# Tuning a minibinder against an Enterococcus DUF1722 protein

The target was a DUF1722 domain-containing protein from Enterococcus.

Target sequence: MNDDNRRLQEFQKSWAQNKYWVMGRSQQAYNAIRQLAKNNQWSDEKQVHYATILASLEEVSPTSKTTRVVAEHIWGYFKKRATPEEKQMFQQLVEDENRIIQEMPRFLKSLQLAYPDAYLAKMRWFDE

Starting binder: SNLFDVDYEDQDMLEDLFNFMLMLLYDIMPNEDMTPAQKRALLEEIRAALEKVKKTSSNKSTAKHLEEIIDQKFKEVDAQ

This is the structural model for those sequences.
């Protein structure tokens, strides 16, 4: 019981940090991990499966489409407080297939620094 | 900043809110720089936000899981 709770808590912390990094690489992987977590019950078998999925994604590069999906979710945390200039920048980047992969993470990171949030600060997606 | 001000119709943002609540409950609540009164106030805020999430979330298992953790943390704070 306590060991299972401890393992679940460790997974939940890891997933919070990796969620958007995974989403930016594979919707299929994102959905598979959500199924592992579905009942909030954890096991060594699920931990191995989760770690294997993360390892497989180290070789996968984001695309403009997957980056756009992530960006729209993270933008939701900033859009109410963003200045008109920041809203315009988001709009320019979100539709620009040539700039989005490199520039959107930097732009959203700059918003996280301007509007600090301890949860968002830990997200792997910002780490490039 | 207050992540409880999210779009409660966006299920992925609700999952982030669940994860944020877990972070607060597991990483911040043991913080020795917070008084029991400050911890209790935070628990009340988390509980209130969870009631809002429950109205729109399809993830009943996680909501129930969080309710159990919140109840446990109230007991821990009250024991201090």
């Amino acid at each position: 019981m306590n060991d299972d709770n401890r393992r679940l808590q460790e997974f939940q912390k890891s997933w919070a940090q990796n969620k958007y990094w995974v989403m930016g690489r594979s919707q299929q992987a994102y959905n598979a991990i959500r199924q592992l977590a579905k009942n909030n019950q954890w096991s060594d078998e699920k931990q191995v499966h989760y770690a294997t999925i993360l390892a497989s994604l180290e070789e996968v590069s984001p695309t403009s489409k997957t980056t756009r999906v992530v960006a729209e979710h993270i933008w939701g945390y900033f859009k109410k407080r963003a200045t008109p200039e920041e809203k315009q920048m988001f709009q320019q980047l979100v539709e620009d297939e040539n700039r989005i992969i490199q520039e959107m993470p930097r732009f959203l990171k700059s918003l996280q620094l301007a509007y600090p949030d301890a949860y968002l600060a830990k997200m792997r997606w910002f780490d490039e | 900043s207050n992540l409880f001000d999210v779009d409660y119709e966006d299920q992925d943002m609700l999952e982030d809110l669940f994860n944020f609540m877990l972070m607060l409950l597991y990483d911040i609540m043991p913080n020795e720089d917070m008084t029991p009164a400050q911890k209790r106030a935070l628990l009340e805020e988390i509980r209130a936000a969870l009631e809002k999430v429950k109205k729109t979330s399809s993830n009943k298992s996680t909501a129930k899981h969080l309710e159990e953790i919140i109840d446990q943390k109230f007991k821990e704070v009250d024991a201090q």

All structures here were predicted, and every verdict on binding was computed from their interfaces rather than measured.

## Round 1

The first mutations were Met23 to Val, in the binder's first helix, and His65 to Thr, in its third. Met23 had rested against target Tyr119, while His65 hydrogen-bonded to target Gln12 and touched Asn40.

The variant was a much poorer predicted binder than the start, with no reliable placement on the target. Shorter, branched side chains may have failed to reach, but either mutation could have been responsible.

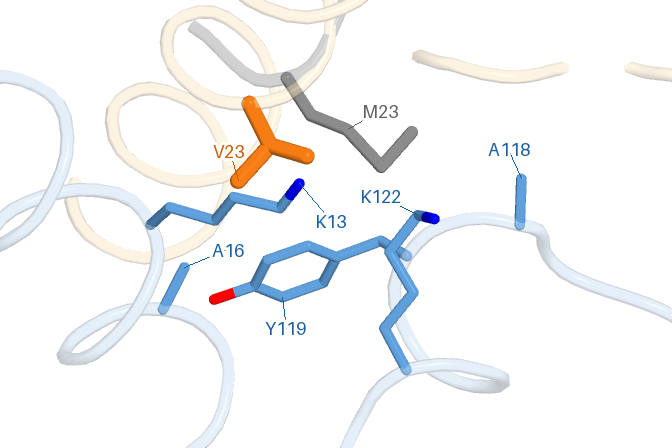
Met23 to Val near target Lys13, Ala16, Tyr119 and Lys122, with the old side chain gray, the new one orange and target residues blue. These views use one predicted model apiece and draw its polar contacts as dashes; only those that persist from model to model count as bonds in the text.

## Round 2

Back on the starting design, Asp16 to Leu was paired with Tyr26 to Leu, both in the first helix. Asp16 had formed a salt bridge with target Lys19 and hydrogen bonds with Tyr20 and Tyr77. Binder Tyr26 lay against target Gln9.

This gave a far poorer predicted binder whose docking was uncertain. Leucine cannot supply aspartate's polar bonds, though losing the tyrosine ring may also have mattered.

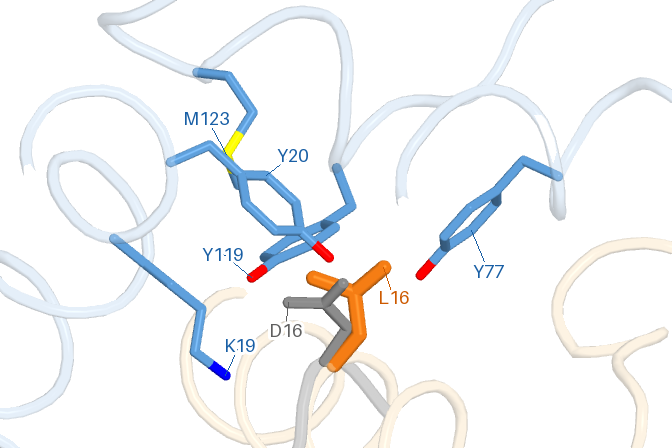
Asp16 to Leu beside target Lys19, Tyr20, Tyr77 and Tyr119.

## Round 3

Glu15 to Asn altered a first-helix residue that had salt-bridged to target Lys19 and Arg34 and hydrogen-bonded to Tyr30.

That mutation alone made a much poorer predicted binder, without a trustworthy bound structure. The target's basic patch probably needed glutamate's charge, its reach or both.

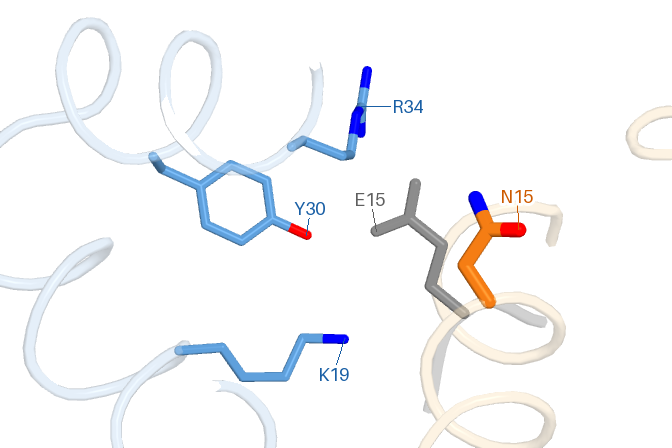
Glu15 to Asn with target Lys19, Tyr30 and Arg34.

## Round 4

Next came Asp10 to Glu and Phe20 to Lys. Asp10, in a binder loop, had only grazed target His73, while Phe20, in the first helix, leaned on target Tyr119.

The result was a far poorer predicted binder that could not be placed with confidence. Trading an aromatic contact for a charge was a plausible cause, but it was not tested separately.

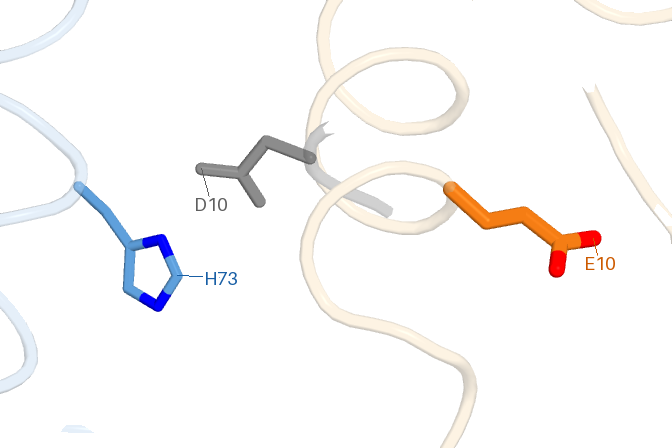
Asp10 to Glu next to target His73.

## Round 5

Asp16 to Leu returned, now with Tyr26 to Phe. At stake again were the aspartate's bonds to target Lys19, Tyr20 and Tyr77, and the tyrosine's contact with target Gln9.

This too was a much poorer predicted binder with no dependable pose, so the start remained the running best. Keeping a ring at position 26 brought no rescue, which pointed suspicion at the loss of Asp16.

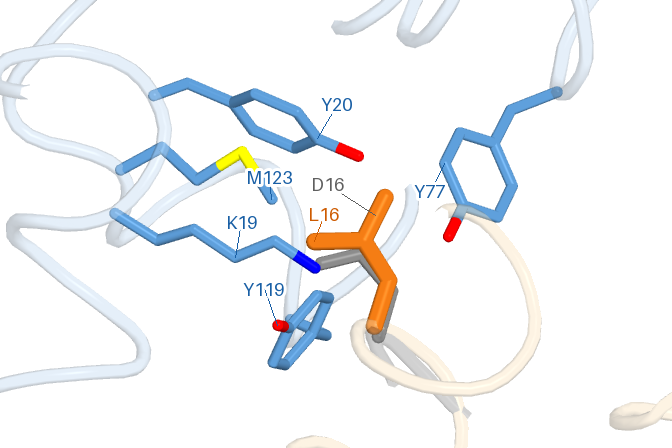
Asp16 to Leu among target Lys19, Tyr20, Tyr77 and Tyr119.

## Round 6

Ser58 to Lys was combined with His65 to Leu. Ser58 sat in a loop without lasting target contact, whereas His65 had engaged target Gln12 and Asn40.

The pair produced a better predicted binder, which became the running best. Lys58 found no stable partner, and Leu65 stayed against target Asn40 without the Gln12 bond. Elsewhere, binder Asn19 gained a hydrogen bond to target Tyr119, Phe20 reached target Ala118, and Tyr26 met target Gln12, while binder Leu3 and Asp5 let go. The first helix may have settled more snugly, though neither mutation could be credited alone.

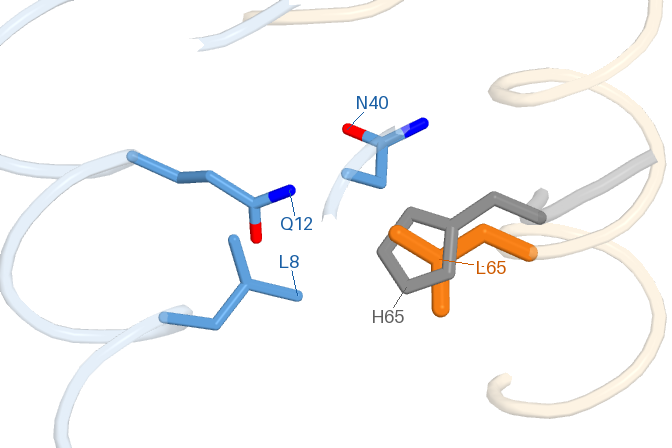
His65 to Leu near target Leu8, Gln12 and Asn40.

## Round 7

On the new running best, Leu65 to Ser shortened the side chain lying against target Asn40.

A far poorer predicted binder resulted, with no convincing docked arrangement. Position 65 evidently mattered, and serine was probably too small or too polar for it.

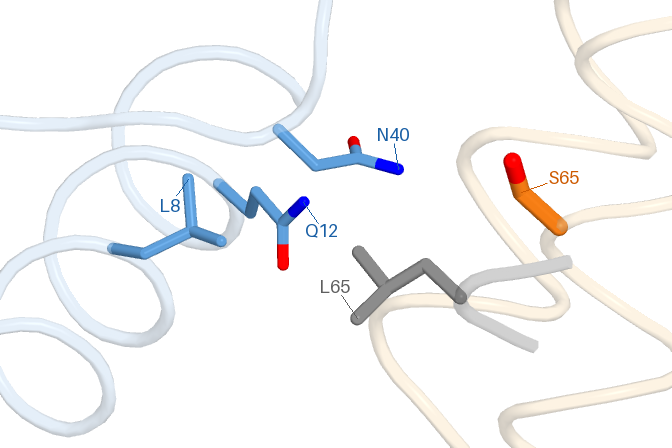
Leu65 to Ser near target Leu8, Gln12 and Asn40.

## Round 8

Asp12 to Ser, in the first helix, accompanied Leu65 to Gln. Asp12 had touched and hydrogen-bonded to target His73, and Leu65 had covered target Asn40.

The variant was a much poorer predicted binder, and its position on the target was unresolved. Glutamine may have packed less well than leucine, or serine may have lost hold of His73.

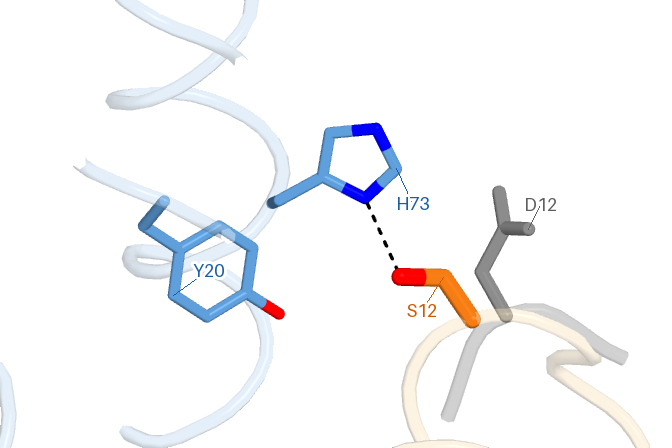
Asp12 to Ser with target Tyr20 and His73.

## Round 9

Phe20 to Leu and Met23 to Glu changed neighboring helical turns. Phe20 had contacted target Ala118 and Tyr119, and Met23 had lain across target Ala16, Tyr119 and Lys122.

Together they made a poorer predicted binder. Leu20 retained only target Tyr119, while Glu23 exchanged its packing for a salt bridge to target Lys122. The new charge pair apparently did not repay the lost nonpolar contact.

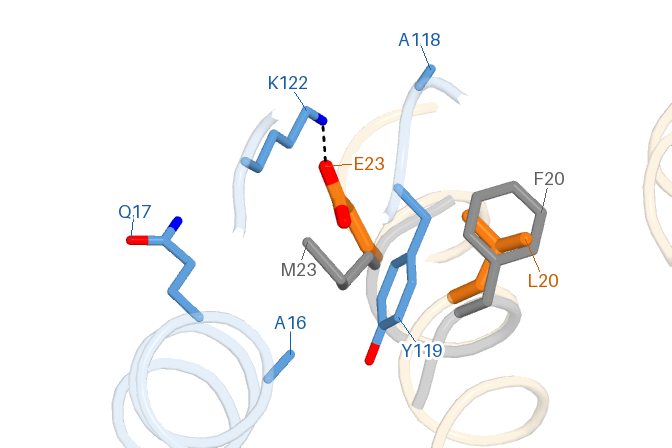
Phe20 to Leu and Met23 to Glu beside target Ala16, Ala118, Tyr119 and Lys122.

## Round 10

Asn19 to Arg replaced a first-helix residue that had sat against target Ala16 and Tyr119, hydrogen-bonding to the latter.

The arginine version was a poorer predicted binder. Arg19 touched target Trp15 and Tyr119 and bonded to Gln12, while binder Tyr26 lost its hold on that glutamine. The long side chain may have competed with Tyr26 for a partner.

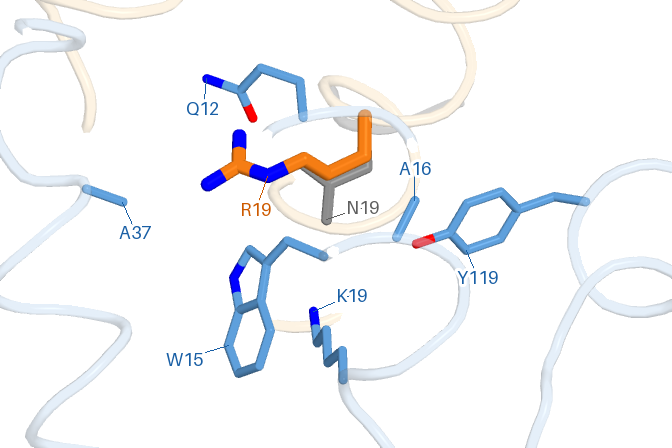
Asn19 to Arg among target Gln12, Trp15, Ala16 and Tyr119.

## Round 11

Asn19 to Leu came with Leu22 to Tyr, a turn further along. The asparagine had contacted target Ala16 and Tyr119, and Leu22 had rested on target Gln12.

This was also a poorer predicted binder. Leu19 nestled against target Trp15, Ala16 and Lys19. Tyr22 hydrogen-bonded to target Gln12, and binder Tyr26 switched its bond from there to target Gln9. Competition for Gln12 was again a possible cause.

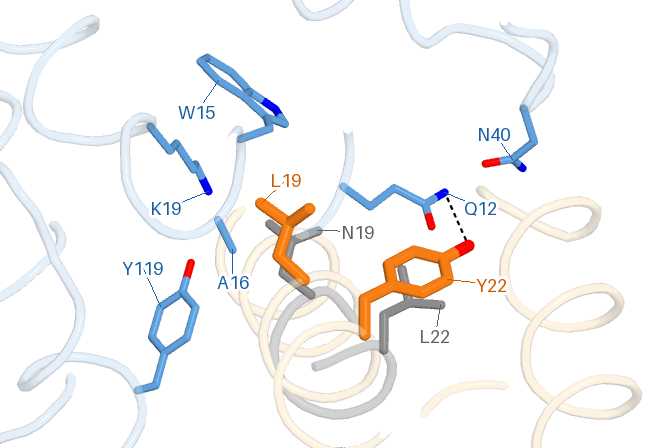
Asn19 to Leu and Leu22 to Tyr with target Gln12, Trp15, Ala16 and Lys19.

## Round 12

Asn19 to Leu was then paired with Met23 to Ile. Both old residues had touched target Ala16 and Tyr119, with the methionine also reaching Lys122.

Out came a far better predicted binder, and both mutations joined the running best. Leu19 fitted against target Gln12, Trp15, Ala16 and Tyr119, while Ile23 lay along target Lys13. Binder Asp12 regained hydrogen bonds to target Lys19 and Tyr30. Nonpolar side chains seemed to suit this surface of rings and carbon chains, although round 11 showed that Leu19 did not guarantee a gain.

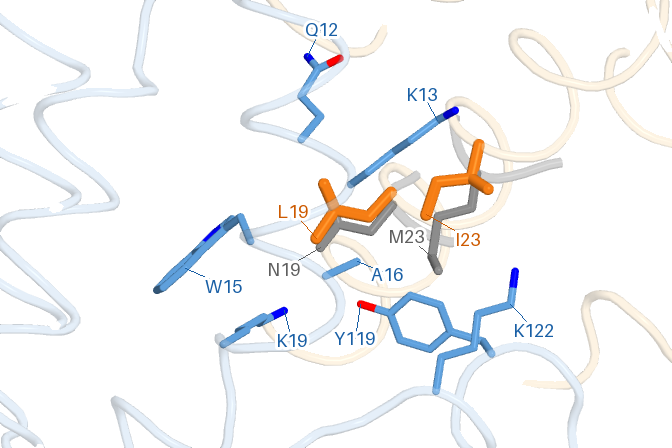
Asn19 to Leu and Met23 to Ile with target Gln12, Lys13, Trp15, Ala16 and Tyr119.

## Round 13

The next mutations were Ile23 to Asp and Tyr26 to Leu. Both old residues had pressed against target Lys13, and Tyr26 had also touched target Gln9 and hydrogen-bonded to Gln12.

They yielded a much poorer predicted binder. Asp23 formed salt bridges with target Lys13 and Lys122, but Leu26 kept only target Gln9, and binder Leu19 slipped off target Trp15. As in round 9, added charge pairs appeared unable to make up for lost packing.

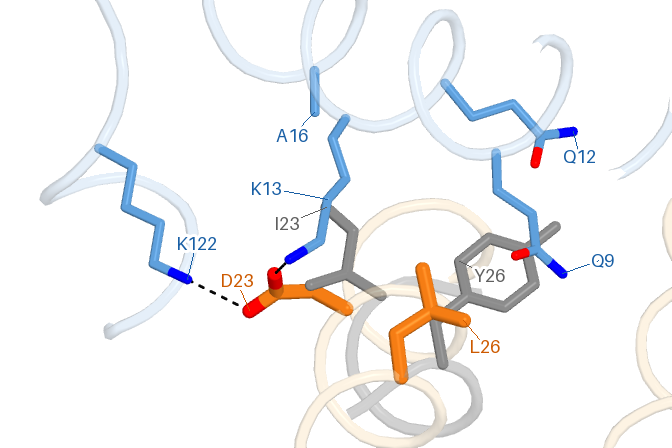
Ile23 to Asp and Tyr26 to Leu near target Gln9, Gln12, Lys13 and Lys122.

## Round 14

Phe20 to Val was tried with Asp27 to Glu. Phe20 had spanned target Ala118 and Tyr119, and Asp27, later in the same helix, had salt-bridged to target Lys13.

The design came out a poorer predicted binder. Val20 reached only target Tyr119, Glu27 merely brushed target Lys13, and binder Glu15 lost its bridge to target Arg34. Valine may have been too small, or glutamate too long to line up its charge.

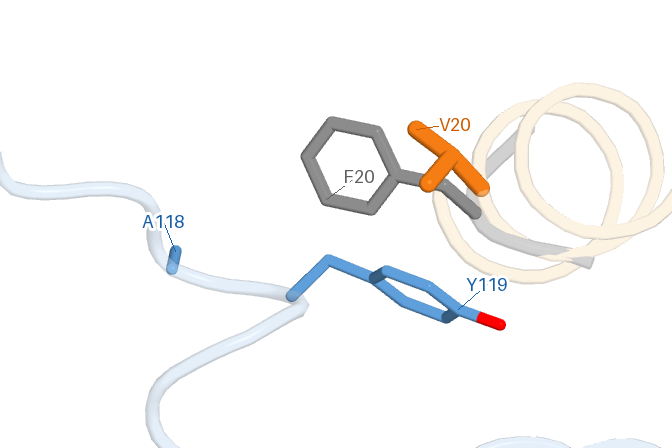
Phe20 to Val beside target Ala118 and Tyr119.

## Round 15

Tyr26 to Leu appeared again, alongside Ser61 to Asn in the third helix. Tyr26 had engaged target Gln9, Gln12 and Lys13, while Ser61 touched target Asn39 and hydrogen-bonded to Asn40.

Compared with the running best, this was a poorer predicted binder. Asn61 preserved serine's contacts, but Leu26 held only target Gln9. The missing tyrosine was therefore the likelier, though unproven, cause.

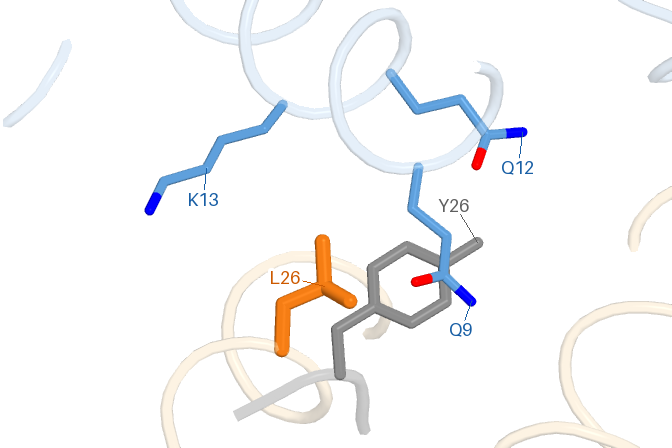
Tyr26 to Leu with target Gln9, Gln12 and Lys13.

## Round 16

Asp12 to Tyr and Ile23 to Tyr added rings to the first helix. Asp12 had hydrogen-bonded to target Lys19, Tyr30 and His73, and Ile23 had leaned on target Lys13.

The outcome was a far poorer predicted binder. Tyr12 touched the target's Met23, Tyr30 and His73 and bonded to its Gln27, while binder Tyr23 moved onto target Tyr119. Binder Asp16, Leu19 and Phe20 each lost interactions, suggesting that the extra bulk had unseated the helix.

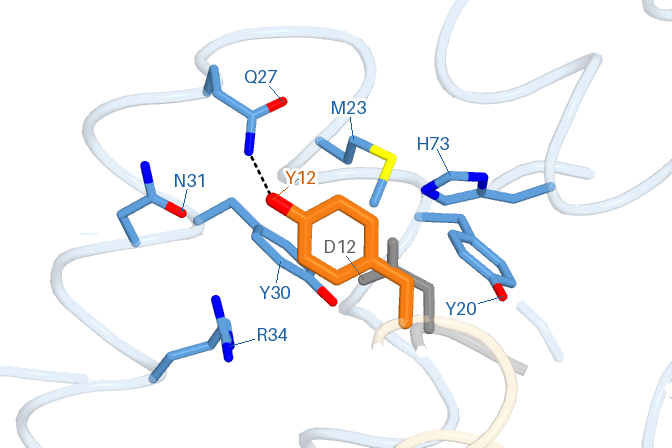
Asp12 to Tyr among target Met23, Gln27, Tyr30 and His73.

## Round 17

Val53 to Ala trimmed a residue in the binder's second helix that had no consistent contact with the target.

This made a better predicted binder and was kept. Ala53 had no steady partner on the target either, and binder Asp12 lost its hydrogen bonds to target Lys19, Tyr30 and His73. The contacts did not explain the gain.

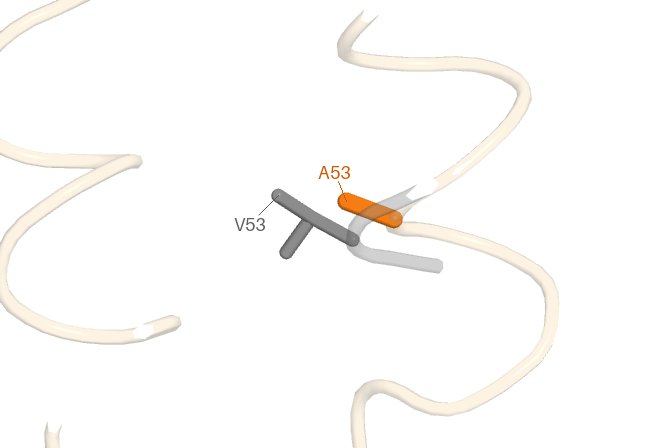
Val53 to Ala, with no target residue near enough to draw.

## What the predictions favored

The best design overall carried Asn19 to Leu, Met23 to Ile, Val53 to Ala, Ser58 to Lys and His65 to Leu. It was a far better predicted binder than the start, with a confidently modelled interface.

Final binder: SNLFDVDYEDQDMLEDLFLFMLILLYDIMPNEDMTPAQKRALLEEIRAALEKAKKTSKNKSTAKLLEEIIDQKFKEVDAQ

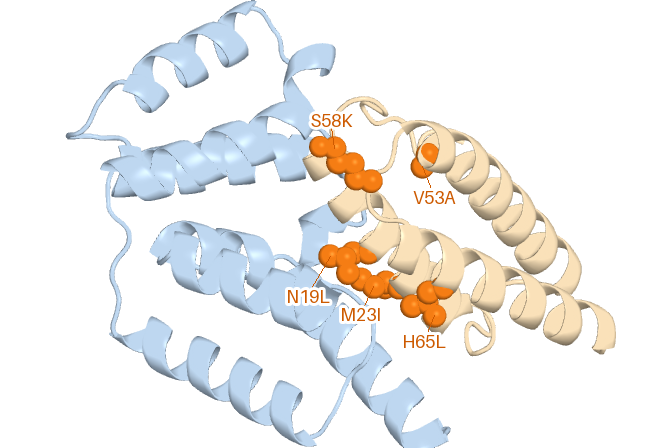
The final complex, with the target pale blue, the binder pale orange and side chains that differ from the start as orange spheres.

The predictions favored a first helix with an acidic stretch followed by a nonpolar one. Binder Glu15 paired with target Arg34, and Asp16 with target Lys19 and nearby tyrosines. Binder Met13 covered target Gly76 and Tyr77, while Leu19, Phe20, Leu22 and Ile23 lined the surface formed by target Gln12, Lys13, Trp15, Ala16, Ala118 and Tyr119. Further along, binder Tyr26 offered target Gln12 both a ring and a hydrogen bond, and Asp27 paired with target Lys13. On the third helix, small polar Ser61 and Thr62 and nonpolar Leu65 gathered around target Asn40.

Single mutations argued against Asn at binder position 15, Arg at 19 and Ser at 65. Paired mutations argued, less directly, against removing the acid at 16, replacing the rings at 20 and 26, putting an acid at 23, or crowding 12, 22 or 23 with tyrosine. In these predictions, designs that gained a salt bridge at position 23 while giving up packing came out behind.